# Reshaping a nanobody against an MTH1187 family protein

The target is a bacterial thiamine-binding protein of the MTH1187 family: MKVTGMVSITPIGVGMSLSDYIATCVRVLQESGLQCQLHAHGTNVEGDWENLCFALYRCFESLQQQNVRRISLWLKVEMRSDREPSLEAAVRSVEAKLRSEDSL

The starting binder is a nanobody: EVQLVESGGGLVQPGGSLRLSCAASGFTVDDYLMSWVRQAPGKGLEWVSYIFVKLGMINYADSVKGRFTISRDNSKNTLYLQMNSLRAEDTASYYCARSKYSIREYDVWGQGTLVTVSS

A model of the two together, with the target as the first chain:
């Protein structure tokens, strides 16, 4: 089943510099065949639900191999049965409303 | 060092059964999502089934549901495909494959084993 979502993975107890650990997870998500959009608070994802679950499991493994001993994961996931979900379509719909207001 | 070797293919009559094996070396099958993929003569690749034990994930293509069963044996580091109620359209080379990050992308392949379903 196709889903859209947002993932935020936080390594805990690794000091103040997190970017190397976050980059590890983003690479795993990108290599998983999911559509990914990195942003300041996490990564938006679009793709198959089971594939996302498998990729998140691989993120945990990769961080453990880097000696991360505590990991916090926040995941928002949405599915809809009436049509295929899309991150791009959701954004375009809002943007179209905004452009219509500007055009008078 | 990493290798997959399939076996158990052969000639079978329609309605018959076969059990395919895939012996893995250089890694543990339970640590990866493992798949069976087939290729009929002159056709493209068709995904058949996958298993990932650590998340309890097992799935089948619609064309084989209820007839095929994927399993593995930890003590032998071996993946299996039990194929029952075989049909002529099941004739193909059957490959086992390993996935690292994506269910649909494979980084290690076996050489294949031929299954022929014919009278």
């Amino acid at each position: 089943m196709k889903v859209t979502g947002m993932v935020s993975i936080t390594p805990i107890g690794v000091g103040m510099s997190l970017s190397d650990y976050i980059a590890t997870c983003v690479r795993v998500l990108q290599e998983s065949g999911l559509q990914c959009q990195l942003h300041a608070h996490g990564t938006n994802v679009e793709g198959d639900w089971e594939n996302l679950c498998f990729a998140l499991y691989r993120c945990f493994e990769s961080l453990q191999q880097q000696n991360v001993r505590r990991i916090s994961l926040w995941l928002k996931v949405e599915m809809r049965s009436d049509r295929e979900p899309s991150l791009e379509a959701a954004v375009r719909s809002v943007e179209a409303k905004l452009r219509s207001e500007d055009s008078l | 060092e990493v290798q997959l070797v399939e076996s158990g293919g052969g000639l079978v009559q329609p309605g018959g059964s076969l059990r395919l094996s895939c012996a893995a070396s250089g890694f543990t099958v339970d640590d990866y999502l493992m798949s069976w993929v087939r290729q009929a003569p002159g056709k493209g690749l068709e995904w058949v089934s996958y298993i990932f034990v650590k998340l309890g994930m097992i799935n089948y293509a619609d064309s084989v549901k209820g007839r095929f069963t994927i399993s593995r044996d930890n003590s032998k580091n071996t993946l299996y495909l039990q194929m029952n109620s075989l049909r002529a359209e099941d004739t193909a080379s059957y490959y086992c494959a390993r996935s690292k990050y994506s269910i649909r992308e494979y980084d290690v392949w076996g050489q294949g084993t031929l299954v022929t379903v014919s009278s």

The site is mostly helical. Target Cys53, Phe54 and Tyr57 form a hydrophobic patch, accompanied by the polar Glu31, Ser32, Asp48, Glu50, Asn51 and Arg58. All structures and binding outcomes here are computed, not measured.

Numbering is sequential along each chain, rather than by an antibody scheme. Substitutions are always in the binder, and each design is built from, and compared with, the best design so far.

## Design 1: p.Leu33Trp + p.Leu55Arg

Leu33 in CDR1 rests on target Phe54, and Leu55 in CDR2 on target Cys53 and Tyr57. The design comes out far behind in the prediction, with no reliable pose. Tryptophan's bulk or arginine's charge may disturb the hydrophobic patch.

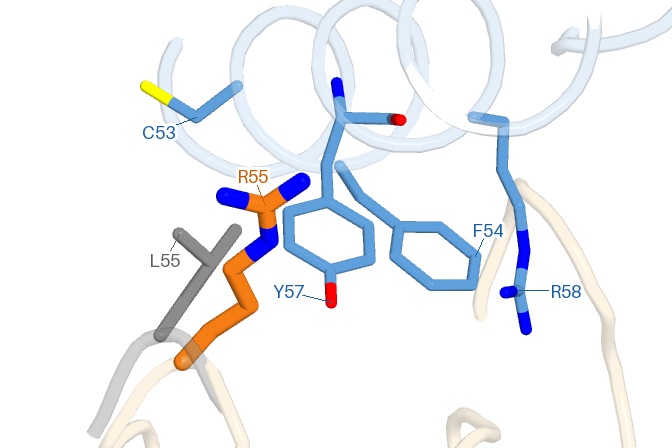
p.Leu55Arg laid onto the earlier pose near target Cys53, Phe54 and Tyr57, with the old side chain gray, the new orange and target residues blue. Here and below, any dashes link polar atoms that lie close in one sampled model; the description keeps to bonds found in a majority of the models.

## Design 2: p.Ser102Gly + p.Ile103Tyr

In CDR3, Ser102 hydrogen-bonds to the backbone of target Ser32. Ile103 lies against target Glu50 and Asn51, its backbone hydrogen-bonding to the latter. In the prediction, this pair comes out behind, its placement uncertain. Glycine removes a hydroxyl and may loosen the loop, while tyrosine may fit poorly.

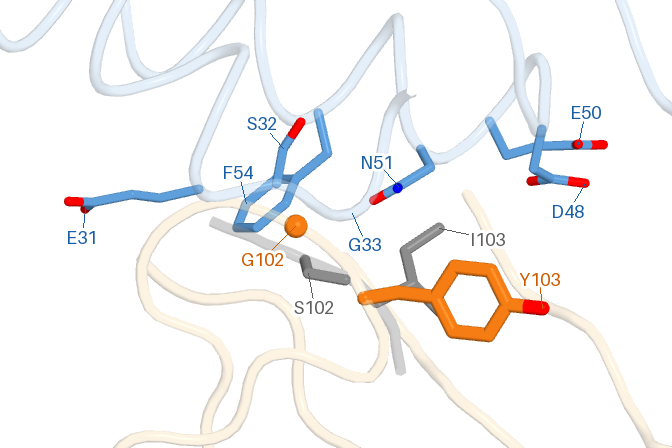
p.Ser102Gly + p.Ile103Tyr near target Ser32, Glu50 and Asn51.

## Design 3: p.Leu33Ile + p.Phe52Leu + p.Ile103Tyr

Leu33 and CDR2's Phe52 both meet target Phe54, and Phe52 also reaches target Tyr57. Ile103 sits beside target Glu50 and Asn51. The trio comes out behind in the prediction and finds no settled pose. Losing aromatic packing could matter, though tyrosine at 103 is again a suspect.

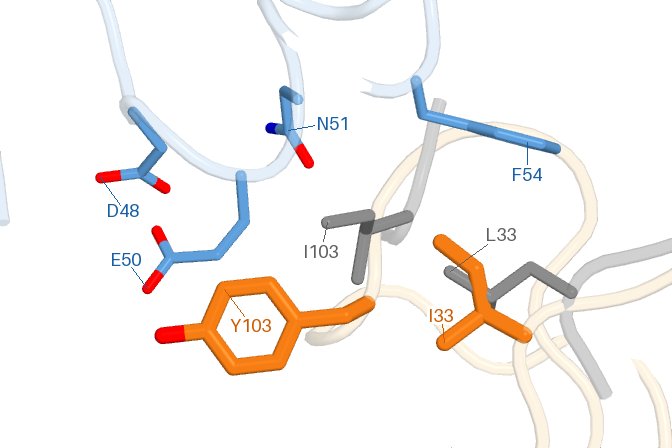
p.Leu33Ile + p.Ile103Tyr near target Glu50, Asn51 and Phe54.

## Design 4: p.Leu55Gln + p.Tyr101Leu

Leu55 covers target Cys53 and Tyr57, while Tyr101 in CDR3 spans target Val28, Glu31, Ser32 and Arg58. The prediction puts this design far behind, without a dependable pose. Glutamine may be too polar for the patch, or leucine too short for tyrosine's place.

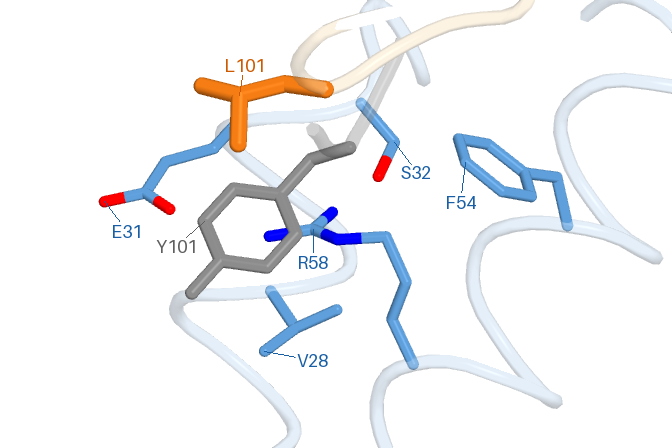
p.Tyr101Leu near target Val28, Glu31, Ser32 and Arg58.

## Design 5: p.Phe52Tyr + p.Ser102Gly + p.Ile103Gly

Phe52 contacts target Phe54 and Tyr57; Ser102 and Ile103 hold CDR3 against target Ser32, Glu50 and Asn51. This combination comes out far behind in the prediction and cannot be placed confidently. Adjacent glycines probably make the loop floppy, and tyrosine's hydroxyl may be awkward to bury.

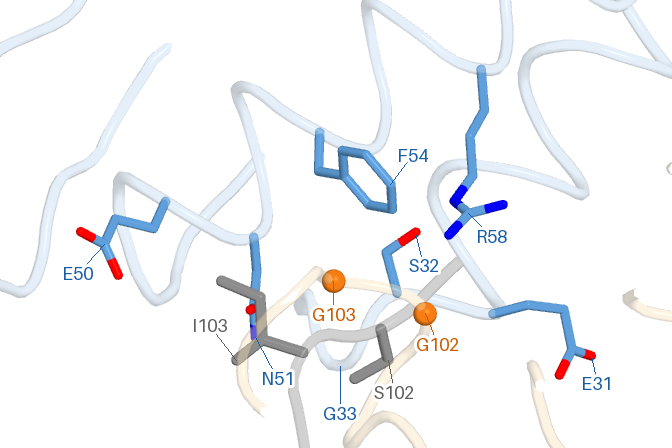
p.Ser102Gly + p.Ile103Gly near target Ser32, Glu50 and Asn51.

## Design 6: p.Leu55Ser + p.Ser102Phe + p.Ile103Phe

Leu55 supplies hydrophobic contact with target Cys53 and Tyr57, whereas Ser102 and Ile103 face polar target Ser32, Glu50 and Asn51. The result is far behind in the prediction, with no clear binding pose. A plausible reading is mismatched chemistry: serine faces the oily patch, and aromatic rings face the polar one.

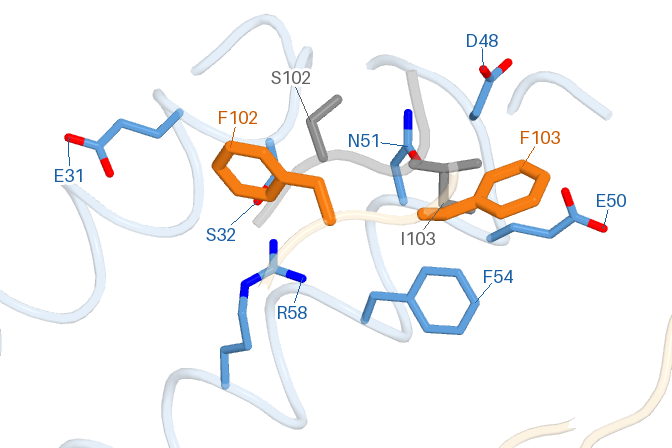
p.Ser102Phe + p.Ile103Phe near target Ser32, Glu50 and Asn51.

## Design 7: p.Lys100Pro + p.Arg104Tyr

In CDR3, Lys100 makes a backbone hydrogen bond to target Arg58, and Arg104 has no lasting target contact. The pair comes out behind in the prediction. Pro100 keeps the bond, Tyr104 only grazes target Asp48 and Asn51, and Ile103 loses contact with target Glu50. Removing positive charges near an acidic surface may contribute.

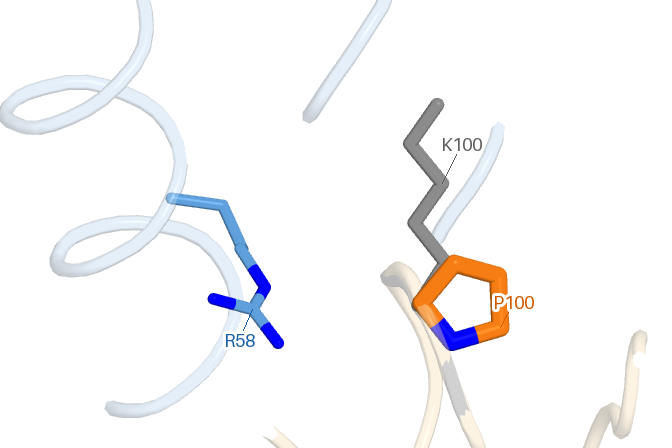
p.Lys100Pro beside target Arg58.

## Design 8: p.Ser102Gly + p.Ile103Pro

Ser102 hydrogen-bonds to target Ser32, and Ile103's backbone to target Asn51. The prediction leaves this variant behind, its pose unresolved. Proline restricts the backbone and lacks an amide hydrogen, which might disrupt the latter bond, but glycine could equally be responsible.

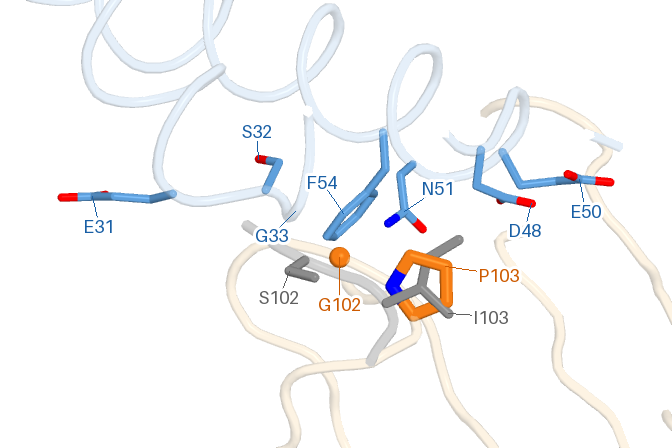
p.Ser102Gly + p.Ile103Pro near target Ser32 and Asn51.

## Design 9: p.Leu55Ile + p.Lys100Pro

Leu55 leans on target Cys53 and Tyr57, and Lys100's backbone bonds to target Arg58. This design comes out about level in the prediction. Both replacements keep those contacts, though Tyr101 slips off target Val28. Isoleucine apparently preserves the needed size and hydrophobicity. The starting design remains the best so far.

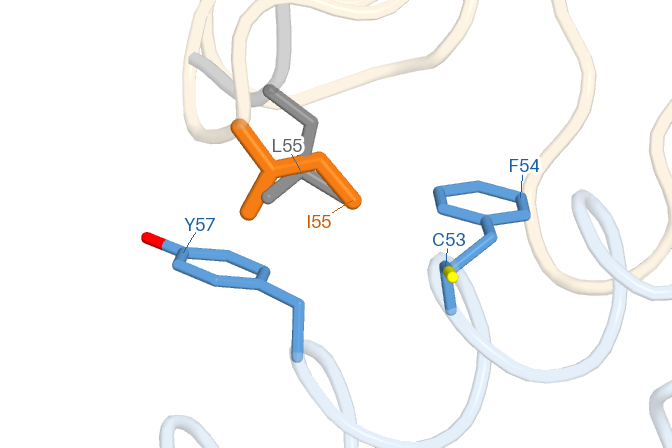
p.Leu55Ile against target Cys53, Phe54 and Tyr57.

## Design 10: p.Tyr101Arg + p.Ser102Thr

Tyr101 touches target Val28, Glu31, Ser32 and Arg58, and Ser102 hydrogen-bonds to target Ser32. The pair comes out ahead in the prediction and is carried forward.

Arg101 lies along target Glu31 and Arg58, and its backbone bonds to Arg58, while the bonds from binder Asp31 and Lys100 disappear. Thr102 touches target Ser32 without the hydrogen bond. Binder Tyr50, Met57 and Ser99 gain packing on target Glu50, Cys53 and Phe54, respectively. The interface seems to reseat itself, though neither substitution can be credited alone.

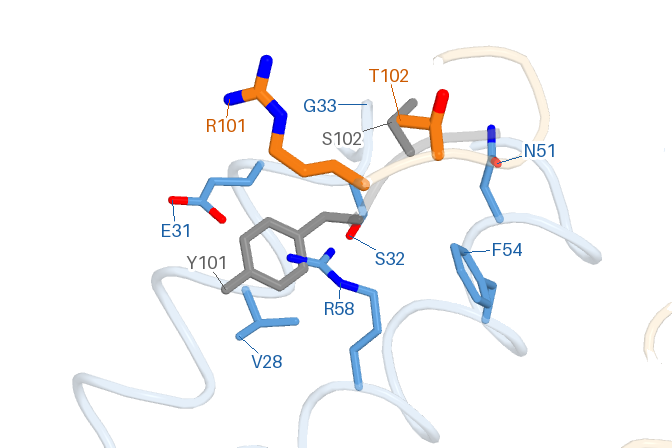
p.Tyr101Arg + p.Ser102Thr near target Glu31, Ser32 and Arg58.

## Design 11: p.Met57Glu + p.Arg101Tyr

Met57 in CDR2 contacts target Glu50 and Cys53; Arg101 meets target Glu31 and Arg58. In the prediction this design falls far behind, with no trustworthy pose. Tyrosine at 101 is compatible with the starting interface, so suspicion falls more on repulsion between the new glutamate and target Glu50.

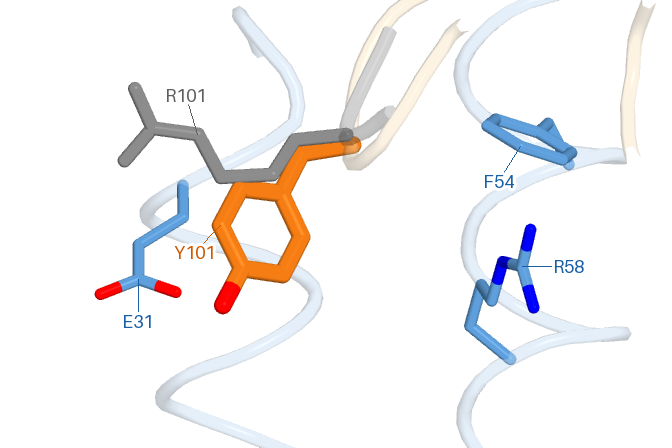
p.Arg101Tyr near target Glu31, Phe54 and Arg58.

## Design 12: p.Leu33Met + p.Leu55Phe

Leu33 touches target Phe54, and Leu55 touches target Cys53 and Tyr57. These substitutions come out behind in the prediction.

Phe55 keeps its partners, but Met33 trades target Phe54 for Glu50. Binder Asn59 and Arg101 lose hydrogen bonds to target Glu50 and Arg58, respectively. Binder Asp31 gains one to target Tyr57 but approaches the like-charged target Glu61. The new shapes may shift the binder unfavorably.

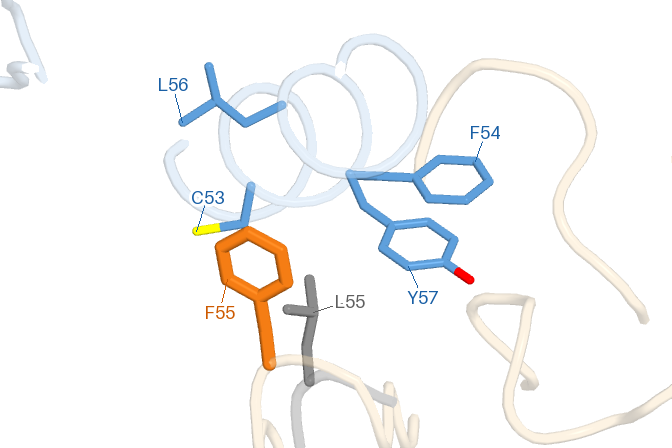
p.Leu55Phe against target Cys53, Phe54 and Tyr57.

## Design 13: p.Tyr50Arg + p.Leu55Arg

Tyr50 in CDR2 rests against and hydrogen-bonds to target Glu50, while Leu55 sits on target Cys53 and Tyr57. The two arginines come out far behind in the prediction, with no convincing pose. Arg50 could in principle pair with the glutamate, but Arg55 again brings charge to the hydrophobic patch, a likely cost.

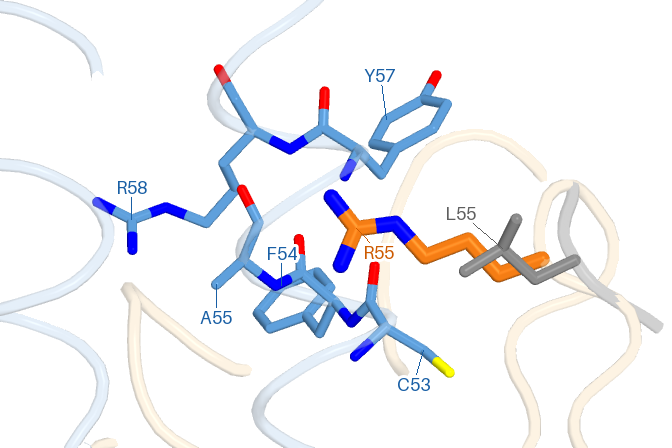
p.Leu55Arg laid onto the earlier pose near target Cys53, Phe54 and Tyr57.

## Design 14: p.Tyr50Phe + p.Thr102Ser + p.Ile103Lys

Tyr50 hydrogen-bonds to target Glu50, Thr102 touches target Ser32, and Ile103 contacts target Glu50 and Asn51. Coming out ahead in the prediction, this trio becomes the best design so far.

Lys103 forms salt bridges with target Asp48 and Glu50 and keeps the backbone bond to target Asn51. Phe50 and Ser102 retain their packing, and Arg101 adds a backbone bond to target Ser32. Binder Met57 and Ser99 lose target Cys53 and Phe54, respectively. Charge pairing is the likeliest explanation for the gain, although lysine is not tested alone.

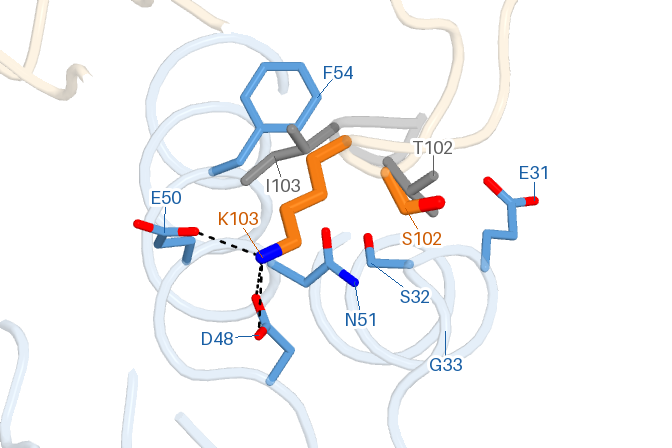
p.Thr102Ser + p.Ile103Lys near target Ser32, Asp48, Glu50 and Asn51.

## Design 15: p.Leu55Glu + p.Arg101Leu

Leu55 covers target Cys53 and Tyr57. Arg101 lies against target Glu31 and Arg58, with backbone bonds to target Ser32 and Arg58. The prediction places this pair far behind and yields no firm pose. As in design 4, a polar residue at 55 accompanies leucine at 101, and either could be the cause.

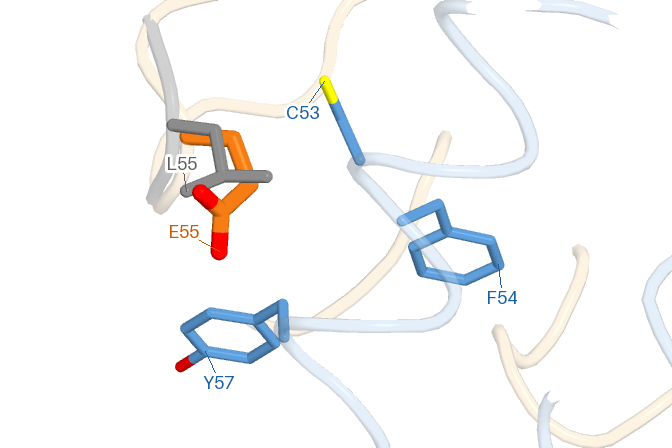
p.Leu55Glu laid onto the earlier pose near target Cys53, Phe54 and Tyr57.

## Design 16: p.Leu55Ile + p.Ser102Thr

Leu55 contacts target Cys53 and Tyr57, and Ser102 contacts target Ser32. This pair comes out ahead in the prediction and is kept. Both positions retain their partners, Ser99 regains target Phe54, and Arg101 loses its bond to target Ser32. The branched side chains may steady the loops, but the contacts alone do not explain the gain.

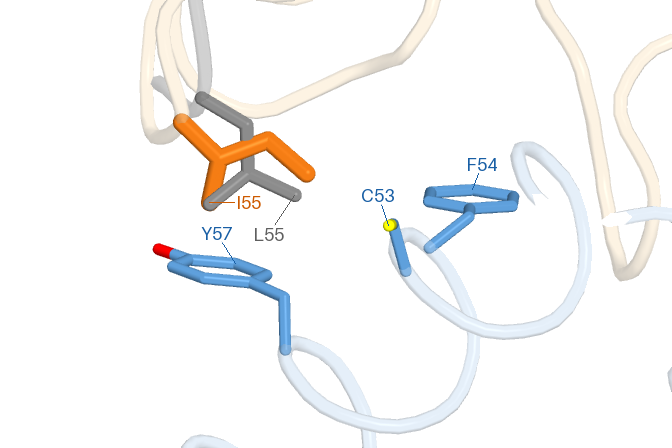
p.Leu55Ile against target Cys53, Phe54 and Tyr57.

## What this target wants

Design 16 is the overall best, far ahead of the start in the prediction, with a moderately confident interface. It carries p.Tyr50Phe + p.Leu55Ile + p.Tyr101Arg + p.Ser102Thr + p.Ile103Lys: EVQLVESGGGLVQPGGSLRLSCAASGFTVDDYLMSWVRQAPGKGLEWVSFIFVKIGMINYADSVKGRFTISRDNSKNTLYLQMNSLRAEDTASYYCARSKRTKREYDVWGQGTLVTVSS

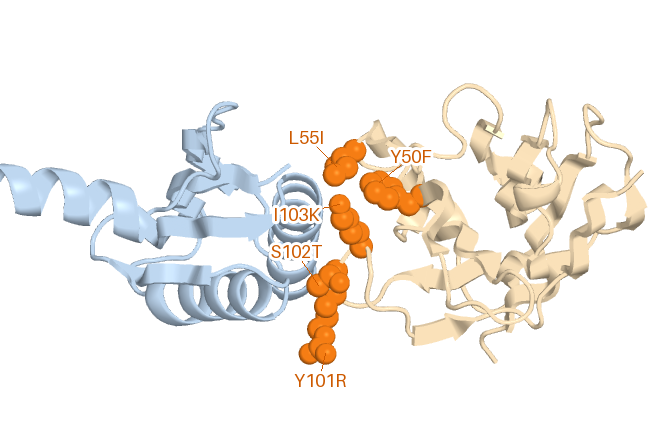
The final complex, with the target pale blue, the binder pale orange and the changed side chains as orange spheres.

The predictions favor hydrophobic cover for target Cys53, Phe54 and Tyr57, supplied by binder Leu33, Phe52 and isoleucine or leucine at 55. Binder Phe50 and Met57 rest against target Glu50, and Asn59 hydrogen-bonds to it. In CDR3, they favor a long side chain such as Arg101 along target Glu31 and Arg58, a small threonine or serine at 102 beside target Ser32, and Lys103 pairing with target Asp48 and Glu50.

They disfavor designs with polar or charged residues at binder position 55, glutamate at 57, leucine at 101, glycine or phenylalanine at 102, and aromatics, glycine or proline at 103. Every substitution comes with others, so these preferences remain inferences.